Client: The target is a transcription regulator AsnC/Lrp ligand binding domain-containing protein, with this sequence: MRRVTRNSAVTAFVLITVPANNSGNVVNTLMDEYSEFVTEAAAVYGEADVIAKVELPSIDQLHRLVMDKIQNIPHVRVTRTFIIVPRHHQIR

The starting nanobody is: QVKLQESGGGLVQPGGSLRLSCASSVPVSSFFIIGWYRQAPGKQRELVAGIYKKGSTEYADSVKGRFTISRDDAKNTVFLQMNSLTTEDTAVYYCNAQLLADGEAATYWGQGTQVTVSS

Here is the predicted structure of the unmutated complex.
């Protein structure tokens, strides 16, 4: 087993569907309770109700965050995860 | 250079307790997460417990209520207190840490320590 590995951080957008009037509470939970992982969260109009941006060391960490934590936030119905391709990620 | 050194493994009877230690050459509070994985013969390596930089903890379902992870920042050491051990807990336990900074990640493993639960 290799004792050290290195890689680009895993950055993703998680799109979250919630019932009406629940977006604010979910945003607050993401920012208050999951700040280890969540760099920003916002209520949005459109195909989803909340978008969160997350940064983690690995895909395994991302899977656990989504499946074991975000999906268990009260009122979260559906999550869709979009992993950023590091080579095509531009930040101003 | 980050190095992780485990200690505290050994042979114990069912129902007994062990405390594992992982000493780090750098501050343990600097890791995104530090904790423990285990691997039994013929099985996949699995997360046992982890502690995040801000202090929140995470446990595998199979160890909740029996195992406690803790961190001593002054000693640069993470502990795993293992109580109510069963033969199902027999495995090599590995300290694992992940550092996340400036868009880059690094994962570090210790050499492993054997825990054997047997009559």

Consultant: All structures and binding outcomes discussed here are computed predictions, not measurements.

Client: Numbering each chain sequentially from its first residue, what does Ala105Trp do in the binder's CDR3?

Consultant: It is predicted to be severely damaging. Ala105 makes a backbone hydrogen bond with Asn7, in a target strand, while resting against the target's Pro57. With tryptophan, no reliable complex emerges. The large ring probably cannot fit while the backbones stay paired. The starting design remains the current lead.

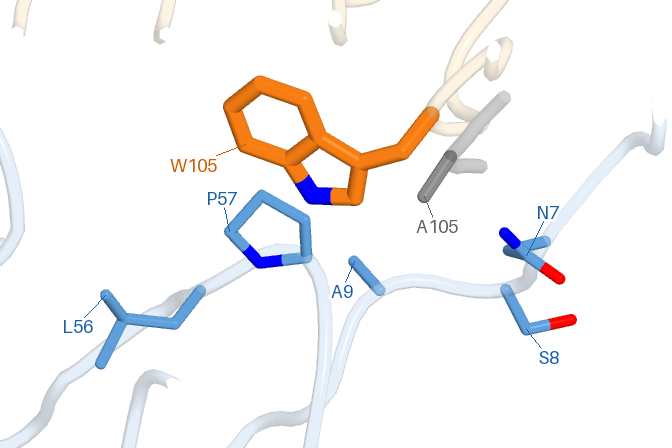
Ala105Trp near target Asn7, Ala9 and Pro57, with the old side chain gray, the new one orange and target residues blue. Only one of the repeated predictions is pictured each time, with dashes for its possible hydrogen bonds; the description keeps to bonds found in a majority of the models.

Client: What about Leu100Met, also in CDR3?

Consultant: The modelled interface improves. Methionine touches the same target residues as leucine: Ala9, Glu55, Leu56 and Pro57. Its flexible, unbranched side chain may settle against them more comfortably. In the binder's CDR2, Lys54 also gains contact with the target's Ser35, and Gly55 a backbone hydrogen bond to the target's Glu36. This mutant becomes the current lead.

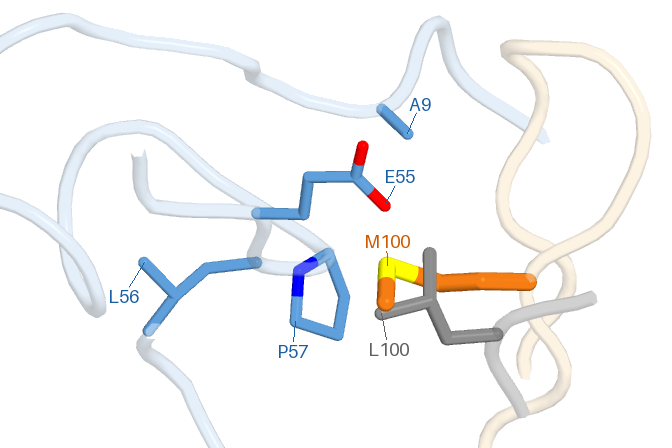
Leu100Met with target Ala9, Glu55, Leu56 and Pro57.

Client: Suppose Ser56Trp in CDR2 is combined with Glu104Asp in CDR3.

Consultant: That ranks worse than the current lead. Ser56 hydrogen-bonds to the target's Glu36 through both backbone and side chain. Tryptophan gives up those bonds and lies against the target's Tyr34, Phe37 and Lys69. The binder's Tyr52 also trades target Glu36 and Phe37 for Gln61 and Leu65. Position 104 only grazes the target with either side chain, so I suspect the tryptophan, though this pair cannot prove it.

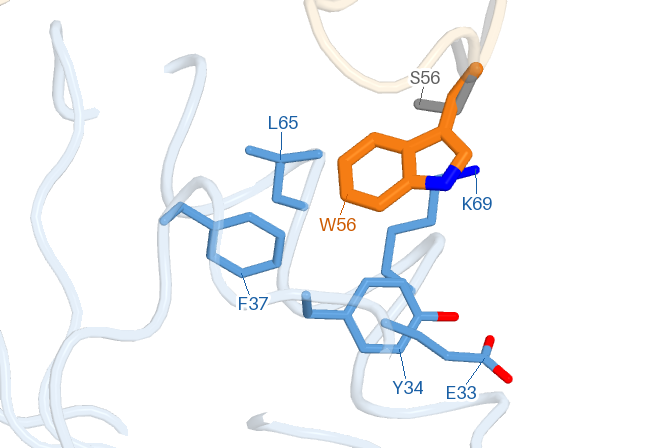
Ser56Trp near target Tyr34, Phe37 and Lys69, with the old binder laid onto the new pose.

Client: How does Ala105Tyr with Ala106Pro fare?

Consultant: The modelled interface deteriorates sharply, leaving no trustworthy pose. In the current lead, Ala105 sits against the target's Ala9 and Pro57, and Ala106 against its Arg6. Tyrosine may crowd the site as tryptophan seems to, while proline could distort the backbone running alongside the target strand. Either might be enough.

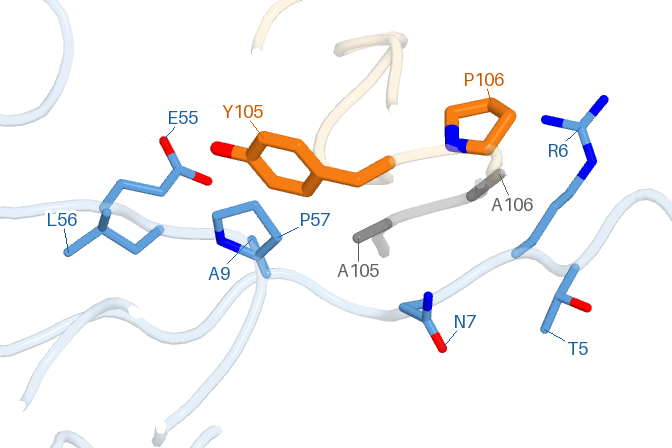
Ala105Tyr and Ala106Pro beside target Arg6, Asn7, Ala9 and Pro57.

Client: And changing two glycines, with Gly55Ile and Gly103Glu?

Consultant: This mutant ranks far worse and cannot be placed on the target with confidence. Both glycines make backbone hydrogen bonds, Gly55 to the target's Glu36 and Gly103 to its Ala9. Glycine allows tight turns and close approaches that larger residues resist, which may matter at either site.

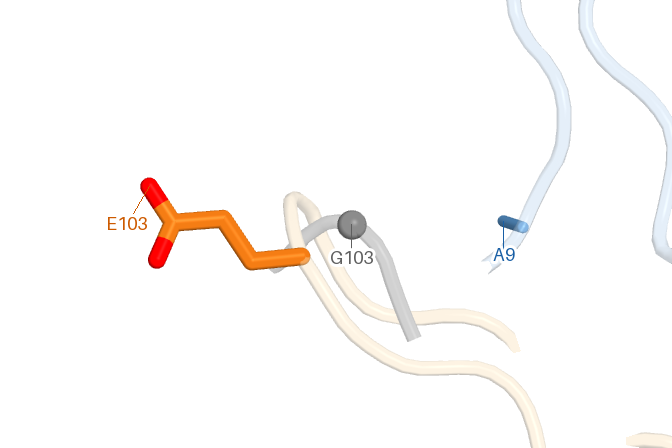
Gly103Glu near target Ala9, with the mutant laid onto the earlier design's pose.

Client: What happens with Tyr108Glu, at the end of CDR3?

Consultant: It is predicted to be damaging. Tyr108 lies against the target's Val4, and glutamate keeps that contact. However, a charged side chain is probably a poorer partner for valine than a broad aromatic ring, and no salt bridge to the nearby target arginines appears in compensation.

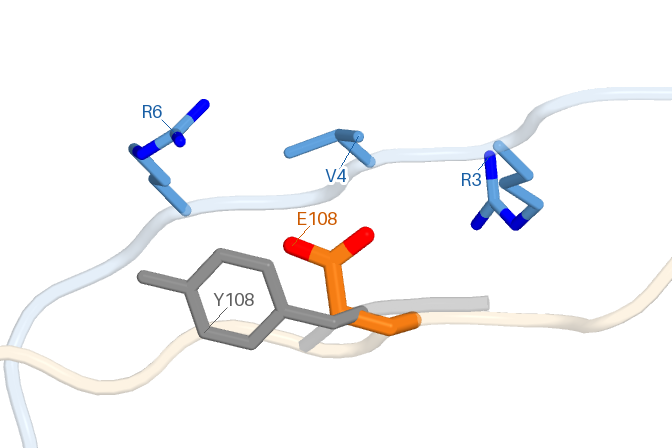
Tyr108Glu with target Arg3, Val4 and Arg6.

Client: And Tyr108Pro at the same position?

Consultant: That ranks far worse than the current lead, with no dependable binding mode predicted. Besides removing the ring from the target's Val4, it puts proline between the binder's Thr107 and Trp109, whose backbones pair with target Thr5 and Arg3. Proline's restricted geometry likely disrupts that pairing.

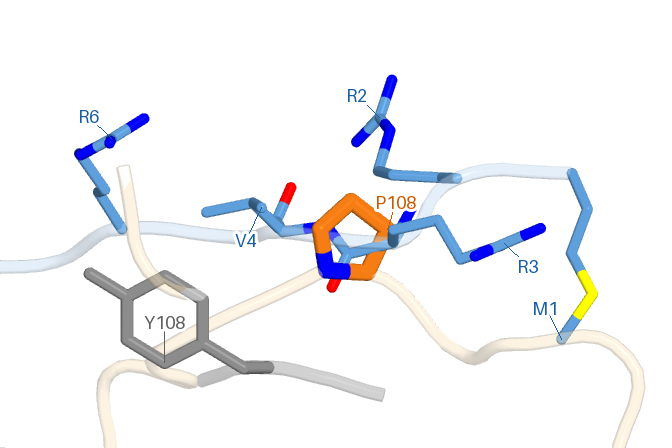
Tyr108Pro near target Arg3 and Val4, with the mutant laid onto the earlier design's pose.

Client: What does Glu104Asp do alone?

Consultant: It is predicted to be tolerated, ranking about level with the current lead, which stays. Both acids merely brush the target's Asn7, Ser8 and Ala9, so shortening the side chain changes little. This strengthens the case that Ser56Trp causes the decline when the two are combined.

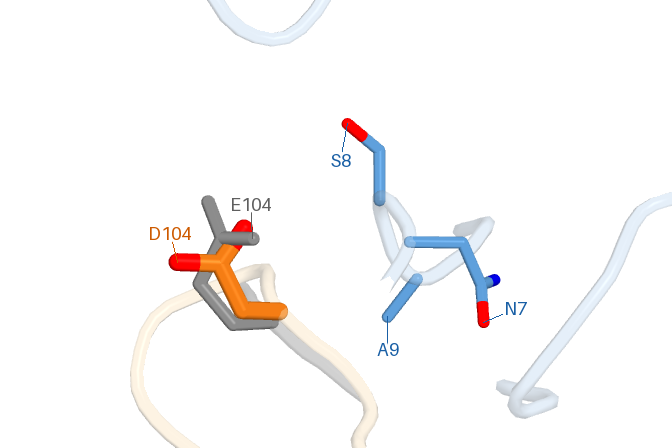
Glu104Asp beside target Asn7, Ser8 and Ala9.

Client: How about Gln98Asn with Ala106Asn, both in CDR3?

Consultant: The modelled interface deteriorates greatly. Gln98 touches the target's Pro57 and hydrogen-bonds to Gln61 in a target helix. The shorter asparagine keeps the contact but loses the bond. Asn106 still meets the target's Arg6, but asparagine favors strand geometry poorly and might weaken the backbone pairing. Their separate contributions are unknown.

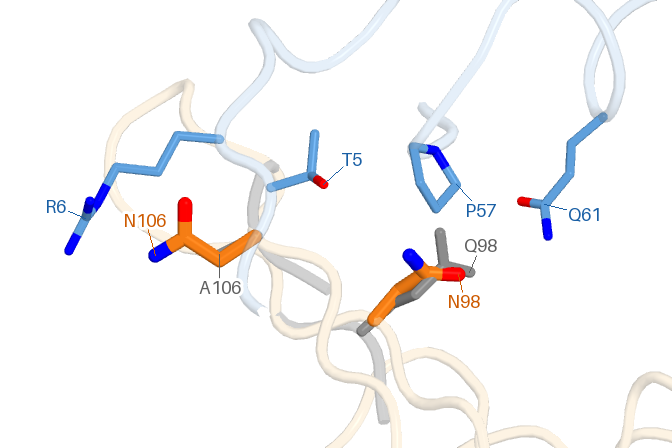
Gln98Asn and Ala106Asn with target Arg6, Pro57 and Gln61.

Client: What is the prediction for Tyr52Ser plus Lys54Trp in CDR2?

Consultant: They are predicted to be highly damaging, and the pose becomes uncertain. In the current lead, both residues engage one target loop: Tyr52 lies against Glu36 and Phe37, while Lys54 touches Ser35 and Glu36, with a backbone hydrogen bond to the latter. Serine removes a broad ring, and tryptophan puts bulk in place of a positive charge beside an acid. Either could loosen the hold on that loop.

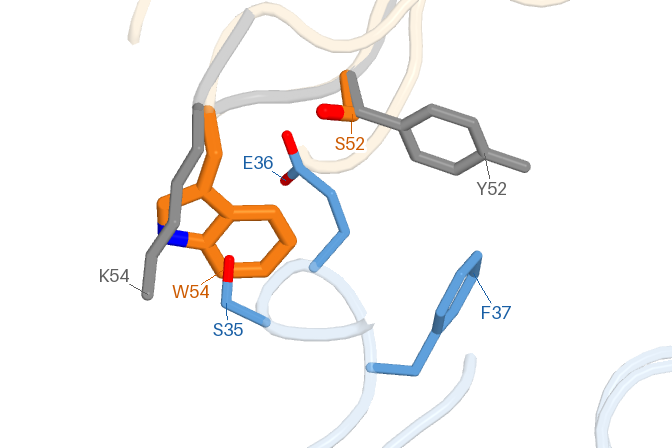
Tyr52Ser and Lys54Trp near target Ser35, Glu36 and Phe37, with the mutant laid onto the earlier design's pose.

Client: And Ala105Gln together with Thr107Leu?

Consultant: The pair ranks far worse, with no convincing complex. The original residues pair through their backbones with the target's Asn7 and Thr5, respectively. Glutamine may be too long and polar for the space by target Ala9 and Pro57, and leucine lacks the branching next to the backbone that suits threonine to strands. I cannot assign the loss to just one.

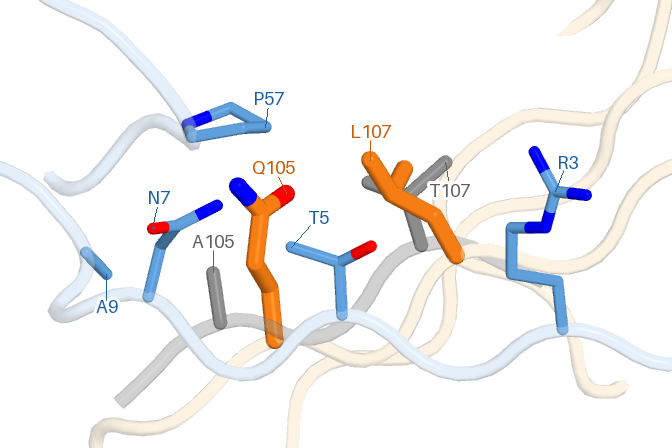
Ala105Gln and Thr107Leu beside target Thr5, Asn7, Ala9 and Pro57.

Client: What about Ala105Val with Ala106Val?

Consultant: These are predicted to be advantageous, and the mutant becomes the current lead. Val105 keeps the backbone bond to the target's Asn7 and the contacts with Ala9 and Pro57, and now also nestles against Asn7. Val106 stays against the target's Arg6. Valine is compact and favors strands, so it plausibly adds contact and steadies the pairing without crowding. The credit belongs to the two together.

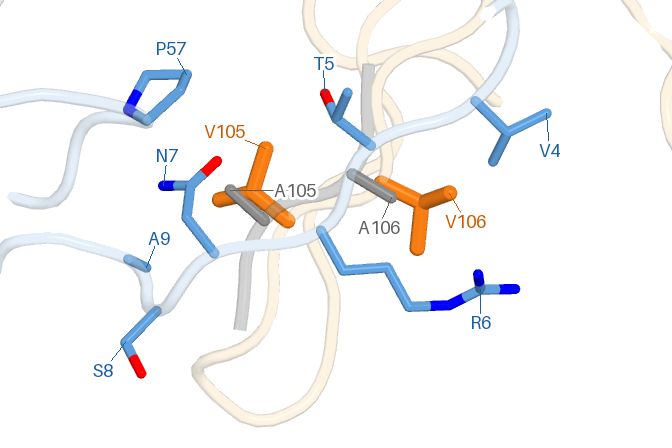
Ala105Val and Ala106Val with target Arg6, Asn7, Ala9 and Pro57.

Client: On that background, what does Ser56Leu do?

Consultant: The modelled interface improves, making this the current lead. Leucine loses serine's side-chain hydrogen bond to the target's Glu36 but keeps the backbone one, and it fits against target Tyr34, Glu36 and Phe37. Covering those aromatic residues with a medium hydrophobic side chain probably outweighs the lost bond. Other contacts shift too: the binder's Leu47 meets target Arg64, and its Phe32 and Tyr52 leave target Phe37. The binder's Gln98 also loses its bond to target Gln61, so that bond appears dispensable here.

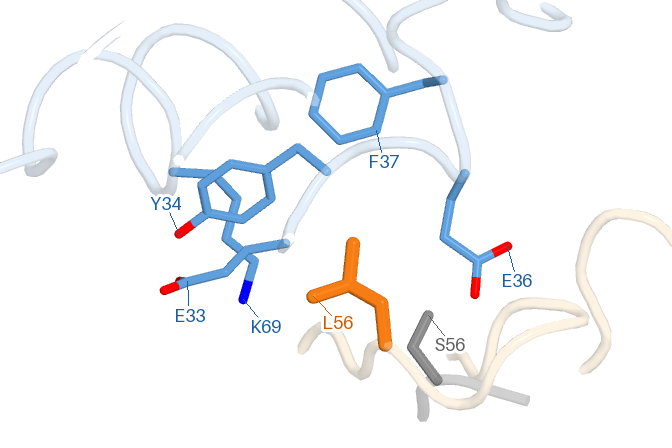
Ser56Leu with target Tyr34, Glu36 and Phe37.

Client: How does Tyr108Phe compare?

Consultant: It ranks about the same, so the current lead is kept. Phenylalanine lies against the target's Val4 just as tyrosine does. Taken with the glutamate and proline mutants, this suggests that the ring matters and the hydroxyl contributes little.

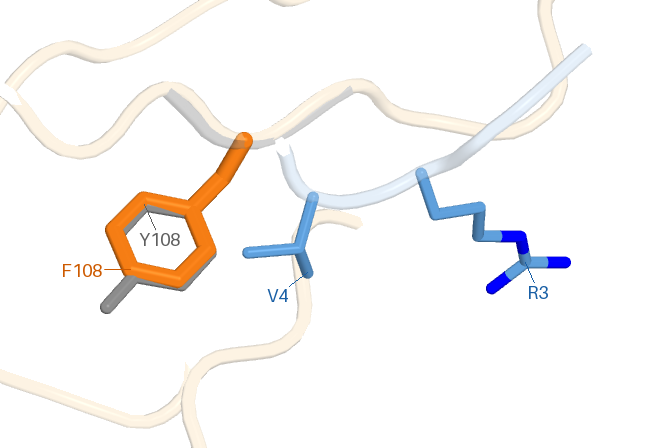
Tyr108Phe beside target Arg3 and Val4.

Client: What if the binder's new leucine changes again, with Leu56Phe?

Consultant: That is predicted to be very damaging. Phenylalanine still touches the target's Tyr34 and Phe37 and reaches Lys69, but it loses Glu36, including the backbone hydrogen bond. The binder's Tyr52 also lets go of target Glu36, Gln61 and Leu65. Tryptophan at this position likewise loses Glu36, so I infer that an aromatic ring is too bulky to let CDR2 sit properly against that residue.

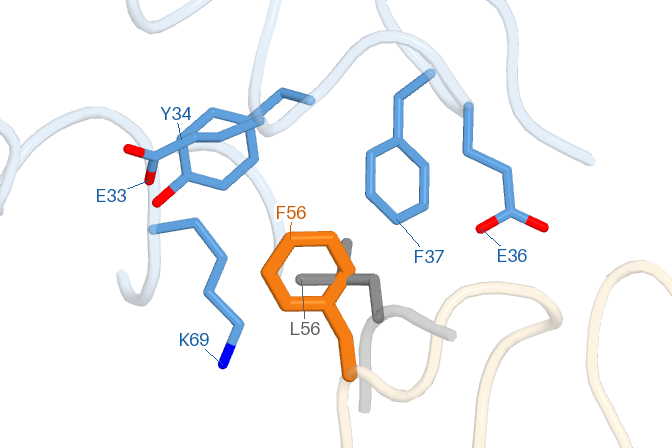
Leu56Phe with target Tyr34, Glu36, Phe37 and Lys69.

Client: And Glu58Asp in CDR2?

Consultant: It is predicted to be tolerated, with no clear gain, and is not carried forward. Aspartate preserves the salt bridge to Arg64 in the target helix but sits near the like charge of the target's Asp68. The binder's Tyr59 gains a backbone hydrogen bond to Arg64, and its Gln98 replaces its Tyr52 in bonding to target Gln61. These changes may roughly cancel.

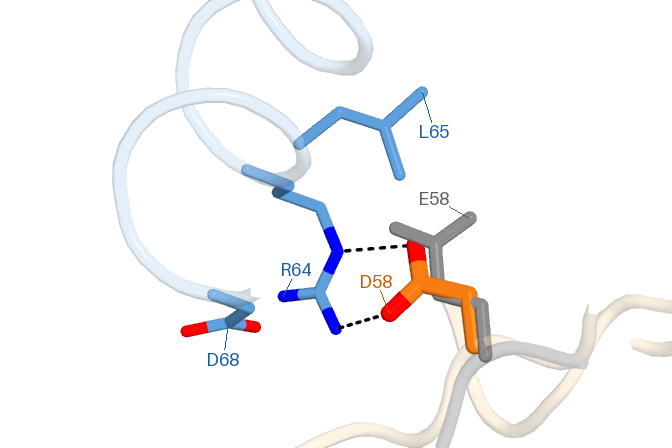
Glu58Asp near target Arg64, Leu65 and Asp68.

Client: Which design is best overall?

Consultant: The one carrying Ser56Leu, Leu100Met, Ala105Val and Ala106Val. It ranks far better than the starting nanobody, and its interface is predicted with confidence. Its sequence is: QVKLQESGGGLVQPGGSLRLSCASSVPVSSFFIIGWYRQAPGKQRELVAGIYKKGLTEYADSVKGRFTISRDDAKNTVFLQMNSLTTEDTAVYYCNAQLMADGEVVTYWGQGTQVTVSS

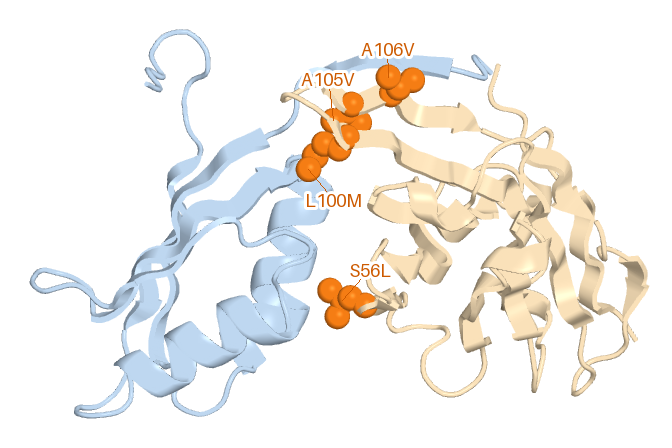
The whole final complex, with the target pale blue, the binder pale orange and the side chains that differ from the start as orange spheres.

Client: So what does this target want from a binder?

Consultant: The predictions favor a CDR3 that runs as a strand alongside the target's N-terminal segment, with binder Gly103, Val105, Thr107 and Trp109 pairing backbone to backbone with target Ala9, Asn7, Thr5 and Arg3. Compact, strand-friendly valines suit binder positions 105 and 106. Methionine at 100 covers the patch around target Pro57, and either tyrosine or phenylalanine at 108 covers target Val4. Position 104 accepts either acid.

They also favor a CDR2 that holds the target loop from Tyr34 to Phe37, with backbone hydrogen bonds to Glu36 and a medium aliphatic side chain, leucine, at binder position 56. Either acid at binder position 58 can form the salt bridge with target Arg64.

The predictions argue against aromatic rings at binder positions 56 and 105, glutamate at 108, and proline within the paired strand. Keeping the binder's Tyr52, Lys54, Gly55, Gln98, Gly103 and Thr107 is prudent, although the evidence for each comes only from double mutants.